Interviewer: The target is a phage tail protein from Nocardiaceae, possibly a single domain of it: MSTPGWPLKYTMDVDGAPFEVRARYAVRGPLGNAYPAGVADLEIDIEGLRDAQALTVLGRRILADHPACRRVVLPVAAGDLVAIGHAEDAGFRYVVDVDVRGELSQITELSLMVLEPGWVTEIGRSQR

The starting minibinder is: RHYPLSRSPELTPTQLLRAADILRARGNVVRGRIRQEPSGLVATIEQYGPIDDALFDEIVRRVQ

Backbone model:
């Protein structure tokens, strides 16, 4: 079953009930023109997921399922300190603020929270 | 004193993301910002405290 605009789905148990999270390649969504997205970057929509541990498990599962993915990208509203804190509690890090242009030329300002696989983090640390 | 203070180094967005990462790794409080403009993506660094100009210039050169 597919959701328009979100071809990837992940179901997980949260407090004993199934919860569905959606994903898409960043280059195929609105973020593709907003930052230098990698071809394998995956944007996620965690609408309603409030459990930071569950978000950690989800992020790591996505990275394991997609070995070429260098970044799982969670956009949050710029200045939303609660959402930023939630993402940080799950192991995502703040990277950059971007402007995303909507269909009516309106601008939405987003903070991109990113989860990287361990091999990306170790390579960056070695290169200094 | 008025922060954040924007800087516009002559960096591509990819280079700016690297520079911001290096600055943060050295303990500086910065954010990157990327805007869509008619000329393409334009990148700036917002700094939330003083950063020595020589250090900033060194890091800009390092990512180029």
């Amino acid at each position: 079953m597919s959701t328009p605009g979100w071809p990837l789905k992940y179901t997980m148990d949260v407090d004993g009930a199934p919860f569905e999270v959606r994903a898409r390649y960043a280059v195929r969504g609105p973020l593709g023109n907003a930052y230098p997205a990698g071809v394998a970057d995956l944007e996620i929509d965690i609408e309603g997921l409030r459990d930071a541990q569950a978000l950690t498990v989800l992020g790591r599962r996505i990275l394991a399922d997609h070995p070429a993915c260098r970044r799982v990208v969670l956009p949050v509203a710029a200045g939303d300190l609660v959402a930023i804190g939630h993402a940080e509690d799950a192991g995502f890090r703040y990277v950059v603020d971007v402007d995303v242009r909507g269909e009516l030329s309106q601008i939405t300002e987003l903070s991109l929270m990113v989860l990287e696989p361990g091999w990306v983090t170790e390579i960056g640390r070695s290169q200094r | 004193r008025h922060y954040p203070l924007s800087r516009s180094p002559e960096l591509t967005p990819t280079q700016l993301l690297r520079a911001a990462d290096i600055l943060r790794a050295r303990g500086n409080v910065v954010r990157g910002r990327i805007r869509q403009e008619p000329s393409g993506l334009v990148a700036t660094i917002e700094q939330y405290g003083p950063i020595d100009d020589a250090l900033f210039d060194e890091i800009v050169r390092r990512v180029q």

Designer: All the structures and effects here are computed predictions, and real binding may differ.

Interviewer: Is predicted binding lost with T14F and I34K in the binder?

Designer: Yes, it declines sharply from the start, and the model cannot place the binder reliably. Thr14, on the first helix, only grazes target Pro36. Ile34, on the second strand, rests against target Tyr35 and Val96 and pairs its backbone with Asp97 and Asp99. A charge in that hydrophobic spot is the likelier culprit, though Phe14 may contribute.

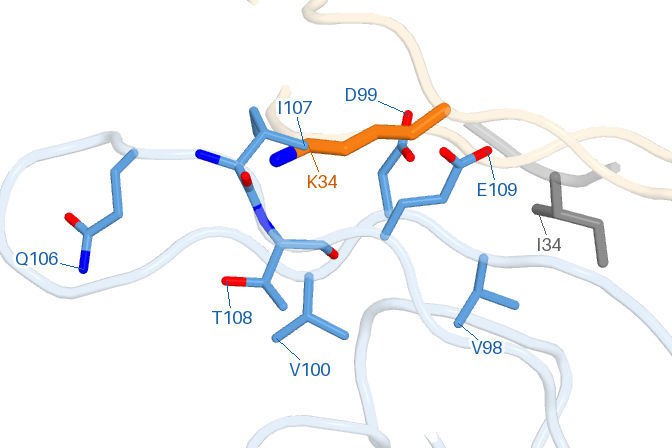
I34K laid onto the earlier pose near target Val98, Asp99 and Glu109, with the old side chain gray, the new one orange and target residues blue. The close-ups each come from a single predicted structure, whose polar contacts are dashed; the text goes by what most predictions agree on, which may be fewer bonds.

Interviewer: Is D21R with I34M predicted to be better, worse or the same?

Designer: Better, so it becomes the incumbent. Helix position 21 trades a salt bridge with target Arg93 for one with Glu116. Met34 keeps the strand contacts and adds target Pro36. Binder Arg33 now lies against target Glu109, and binder Arg24 no longer sits near the like-charged Arg93, although the Leu17 contact with target Val96 and the Arg31 bridge to target Asp97 disappear. Either substitution could drive the gain.

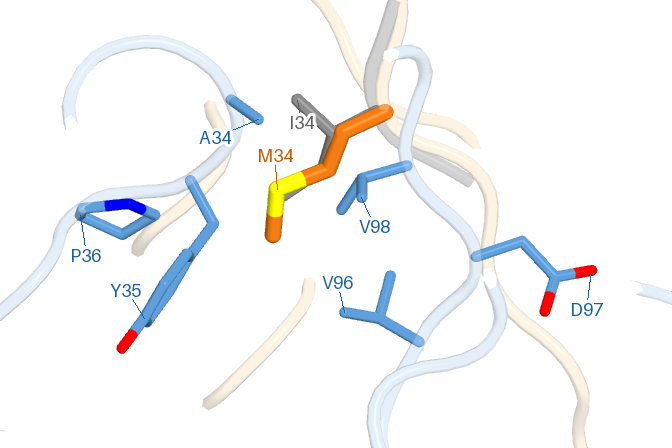
I34M beside target Tyr35, Pro36 and Val96.

Interviewer: Does L41N show enhanced predicted affinity over that incumbent?

Designer: No, it is greatly diminished, with no dependable binding arrangement. Leu41, on the third strand, covers target Ala34 and Tyr35. Polar asparagine probably suits that patch poorly, and may also weaken the binder's own sheet.

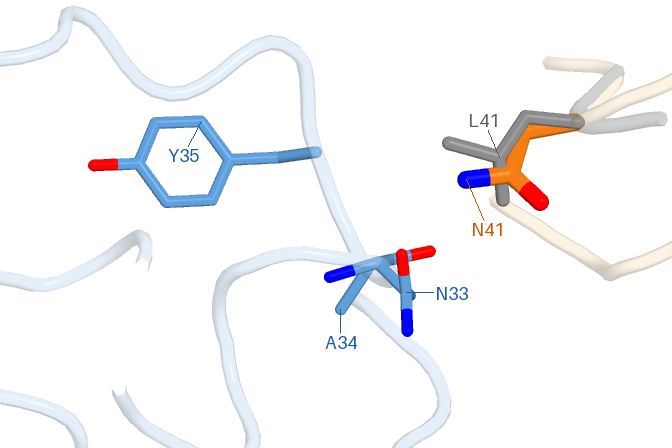
L41N laid onto the earlier pose near target Asn33, Ala34 and Tyr35.

Interviewer: Does the model lose binding with R31M and Q36D?

Designer: Yes, badly, and the docking becomes uncertain. Both lie on the second strand, where Arg31 leans on target Tyr94 and Gln36 brushes target Asn33. Removing a positive charge and adding a negative one may be unwelcome opposite an acidic target strand.

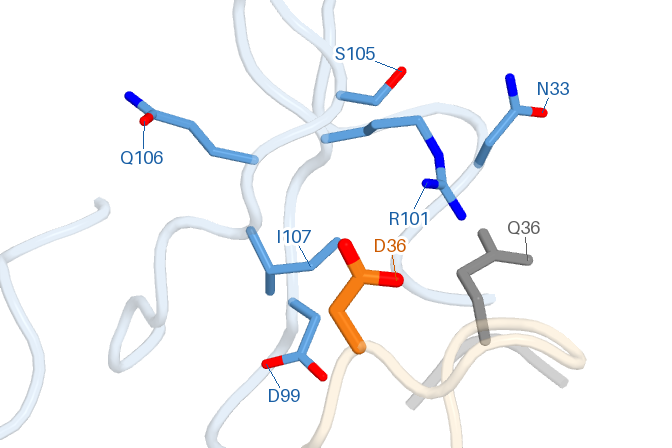
Q36D laid onto the earlier pose near target Asn33, Asp99 and Arg101.

Interviewer: How does R18Y with Q36T compare in the predictions?

Designer: Worse. Helix position 18 has no lasting target contact as arginine or tyrosine, and Thr36 skims target Asn33 as glutamine does. Binder Arg33 stops resting against target Glu109, which may matter, but the substituted positions themselves explain little.

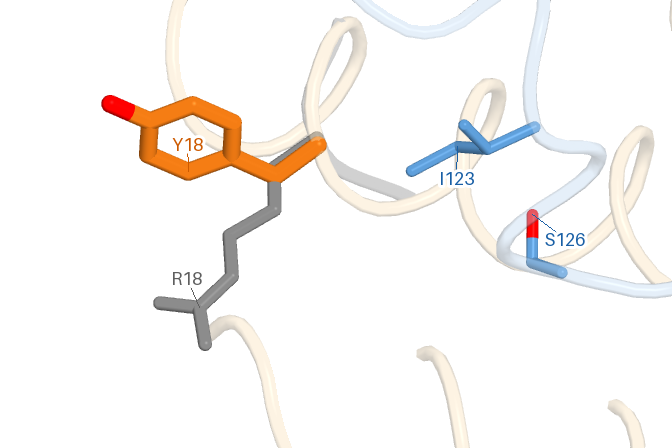
R18Y with target Ile123 and Ser126.

Interviewer: Is affinity expected to rise with R18A and R62A?

Designer: No, it falls steeply, and no trustworthy complex emerges. Neither arginine, one on each helix, touches the target consistently, so the contacts don't explain this.

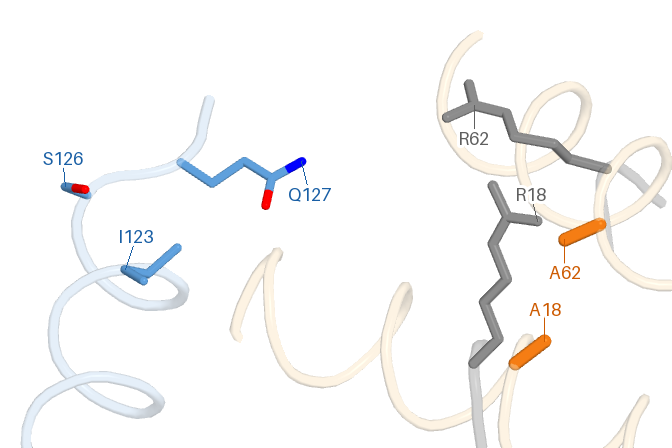
R18A and R62A with target Ile123, Ser126 and Gln127.

Interviewer: Do R18L and M34I cost any predicted binding?

Designer: No, it improves, and this mutant is the new incumbent. Leu18 stays clear of the target. The restored Ile34 gives up target Pro36 for Val98, keeping Tyr35, Val96 and the backbone pairing. Binder Leu17 regains target Val96, while binder Leu41 eases away from target Ala34 and Tyr35. Isoleucine's branched shape favors strands and may fit well among those valines, but Leu18 could share the credit.

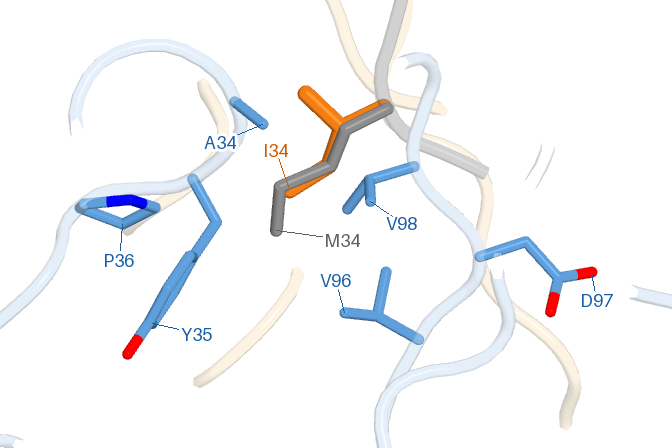
M34I among target Tyr35, Pro36, Val96 and Val98.

Interviewer: Is N28A computed to be better, worse or the same?

Designer: Better, and it is carried forward. Neither side chain at this loop position makes steady contact with the target. The benefit might come from the shape of the binder's loop, but the contacts give no explanation.

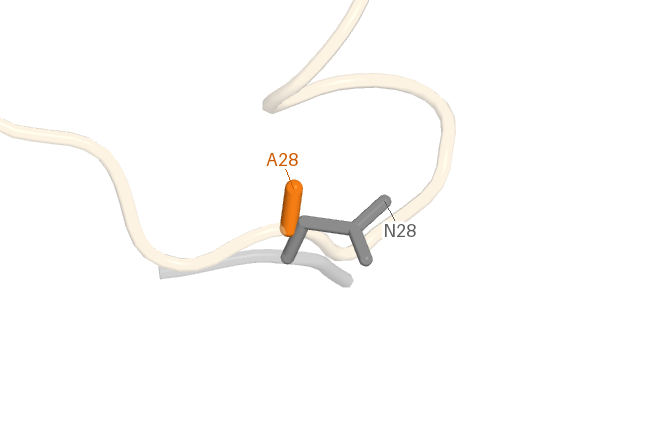
N28A, with no target residue close enough to draw.

Interviewer: Does G32E enhance predicted affinity?

Designer: No, it is much diminished, and the binder has no convincing placement. Gly32, in the second strand, hydrogen-bonds through its backbone to target Tyr94 and Asp97. Such a close approach probably leaves little room for a side chain.

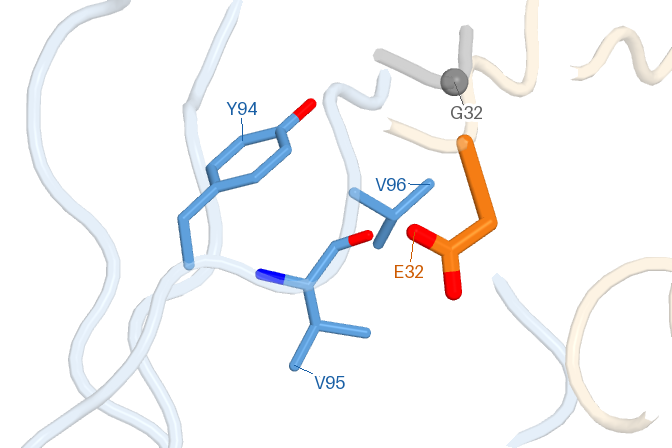
G32E beside target Tyr94, Val95 and Val96.

Interviewer: Is binding expected to drop with L17A and R33L?

Designer: Yes, severely, leaving the complex uncertain. In the incumbent, Leu17 reaches from the helix to target Pro36 and Val96, while Arg33 lies along target Asp97 and forms salt bridges with Asp99 and Glu109. Alanine offers less hydrophobic surface and leucine cannot pair charges, so either loss could be responsible.

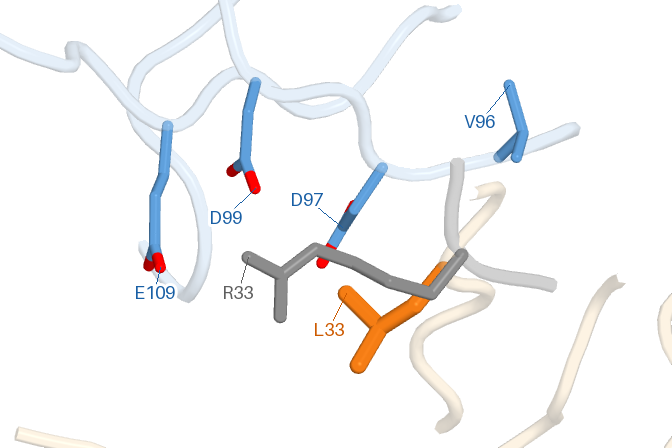
R33L near target Asp97, Asp99 and Glu109.

Interviewer: Where does the model put R33N with Q36Y relative to the incumbent?

Designer: Far below it. Asn33 only grazes target Val96, Asp97 and Glu109, and both salt bridges vanish. Tyr36 hydrogen-bonds to the backbone of target Asn33, where glutamine merely brushes Asp99 and Arg101. That new bond apparently cannot make up for the missing arginine, though tyrosine may carry its own cost.

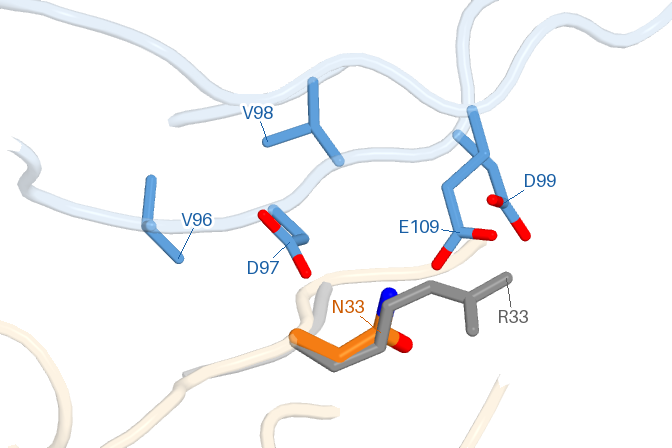
R33N near target Val96, Asp97, Asp99 and Glu109.

Interviewer: Does G32R give stronger predicted binding?

Designer: No, far weaker, without a reliable docked structure. Glycine's backbone bonds to target Tyr94 and Asp97 are again at stake. Since both charges fare badly here, side-chain bulk is the likelier problem.

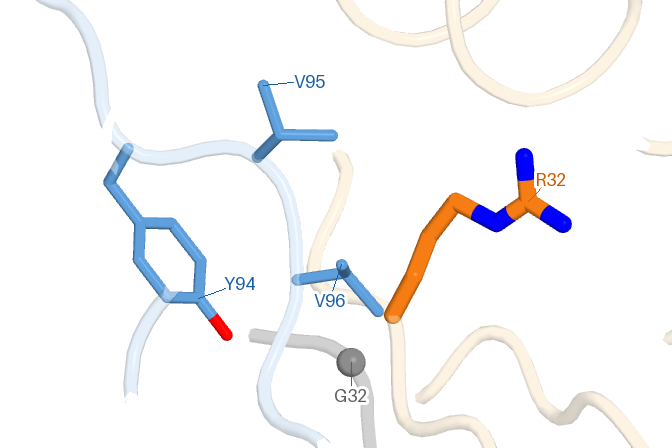
G32R beside target Tyr94, Val95 and Val96.

Interviewer: Is computed binding lost with T14S and R35L?

Designer: Yes, it declines a great deal, yet the contacts hardly change. Position 14 still skims target Pro36, and strand position 35 still skims target Asp99. Losing a positive charge near that aspartate might matter, but that is only an inference.

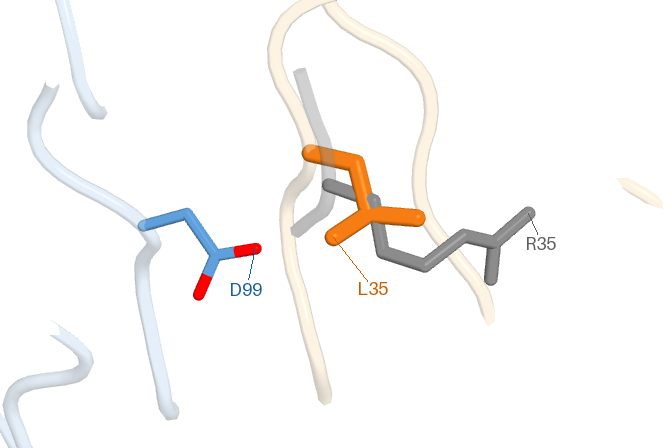
R35L near target Asp99.

Interviewer: Are R21M and I34F together predicted to be better, worse or the same?

Designer: Much worse, and the model is unsure where the binder sits. Methionine cannot reproduce Arg21's salt bridge to target Glu116. Phenylalanine may be too bulky for the space Ile34 fills among target Tyr35, Val96 and Val98. Their effects can't be separated.

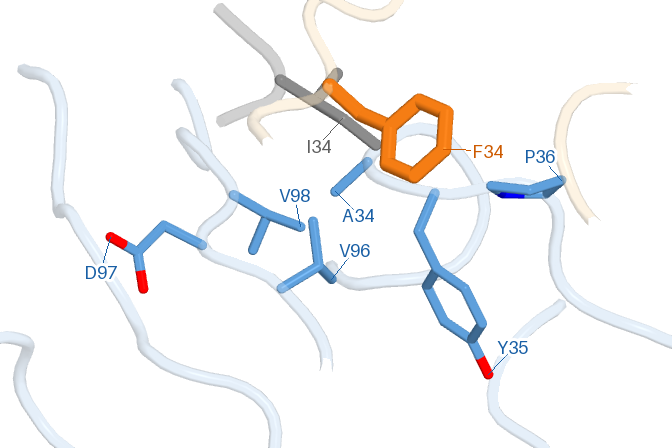
I34F among target Tyr35, Val96 and Val98.

Interviewer: Do R24Q and R33I enhance modelled affinity?

Designer: No, it is heavily diminished. On the helix, Arg24 contacts target Val95 and hydrogen-bonds to its backbone, whereas Gln24 bonds to target Arg93 and the Tyr94 backbone. Binder Arg21 also settles against Arg93. Ile33 just brushes target Val96 and Asp97, forfeiting both salt bridges, and binder Ile34 loses its backbone bond to target Asp99. Every replacement of Arg33 fares badly, which suggests its charge matters, though each comes with another substitution.

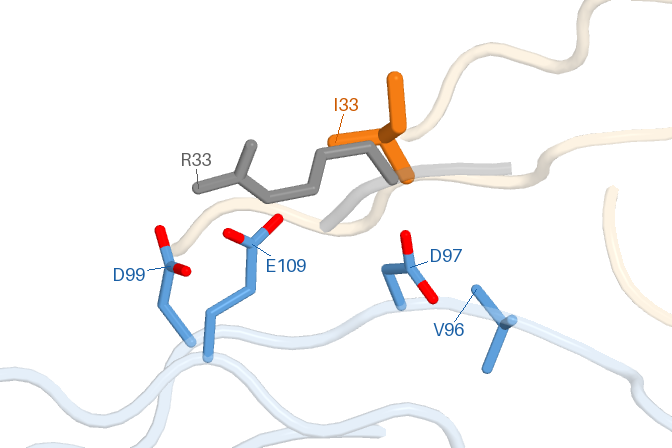
R33I near target Val96, Asp97, Asp99 and Glu109.

Interviewer: Does predicted binding suffer with P13G and L17F?

Designer: Yes, drastically, with no well-defined complex. Pro13 and Leu17 both meet target Pro36, and Leu17 also meets Val96. Glycine removes contact surface and may loosen the helix, while phenylalanine may crowd a spot that fits leucine.

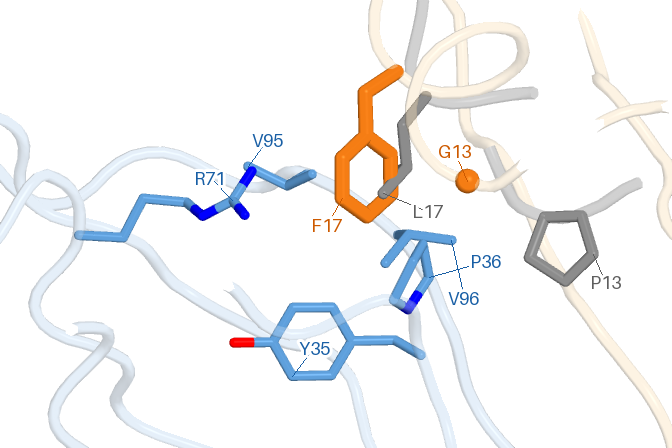
L17F and P13G laid onto the earlier pose near target Tyr35, Pro36 and Val96.

Interviewer: What is the prediction for T14I with L41I against the incumbent?

Designer: Far worse. Ile14 sits more firmly on target Pro36 than threonine does, but Ile41 loses leucine's light touch on target Asn33 and Ala34, and binder Leu16 leaves target Val96. The altered shapes may shift the helix and sheet, so one added hydrophobic contact is no guarantee of improvement.

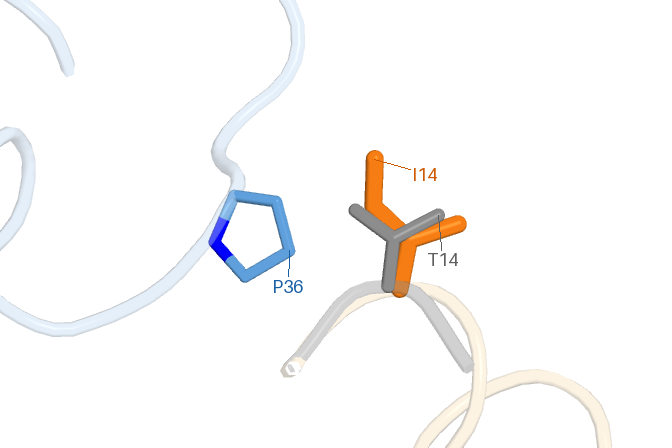
T14I beside target Pro36.

Interviewer: Which design comes out best overall?

Designer: The incumbent carrying R18L, D21R and N28A, with Ile34 restored. Its interface is modelled with confidence, and it is predicted to bind far better than the start. Its sequence is: RHYPLSRSPELTPTQLLLAARILRARGAVVRGRIRQEPSGLVATIEQYGPIDDALFDEIVRRVQ

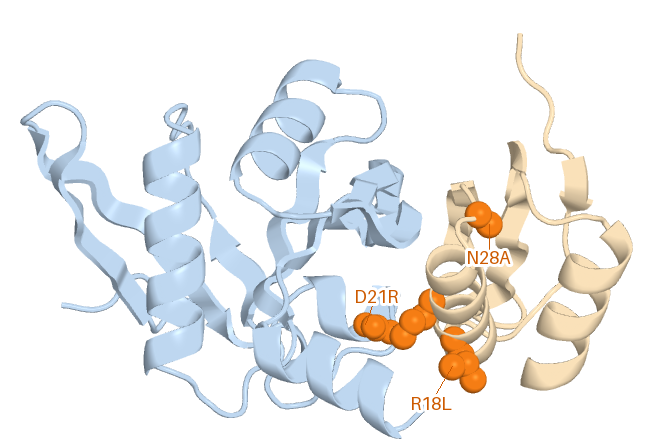
The whole final complex, with the target pale blue, the binder pale orange and side chains differing from the start as orange spheres.

Interviewer: So what does this target want from a binder?

Designer: The predictions favor a strand that pairs its backbone with target Asp97 and Asp99. It needs glycine at binder position 32 and a medium-sized hydrophobic residue at 34, isoleucine in the best design, against target Tyr35, Val96 and Val98. Binder Arg31 and Arg33 complement target Asp97, Asp99 and Glu109.

On the helix, the predictions favor Pro13, Leu16 and Leu17 covering target Pro36 and Val96, with Arg21 reaching target Glu116 and Arg24 holding the target's Val95 backbone. Binder Leu41 is best kept, and Leu18 and Ala28 belong to the best design without steady target contacts.

Avoid large side chains at 32 and asparagine at 41. With less certainty, because the substitutions come in pairs, avoid charge or aromatic bulk at 34, resizing Leu17, and stripping arginines from the pairing strand.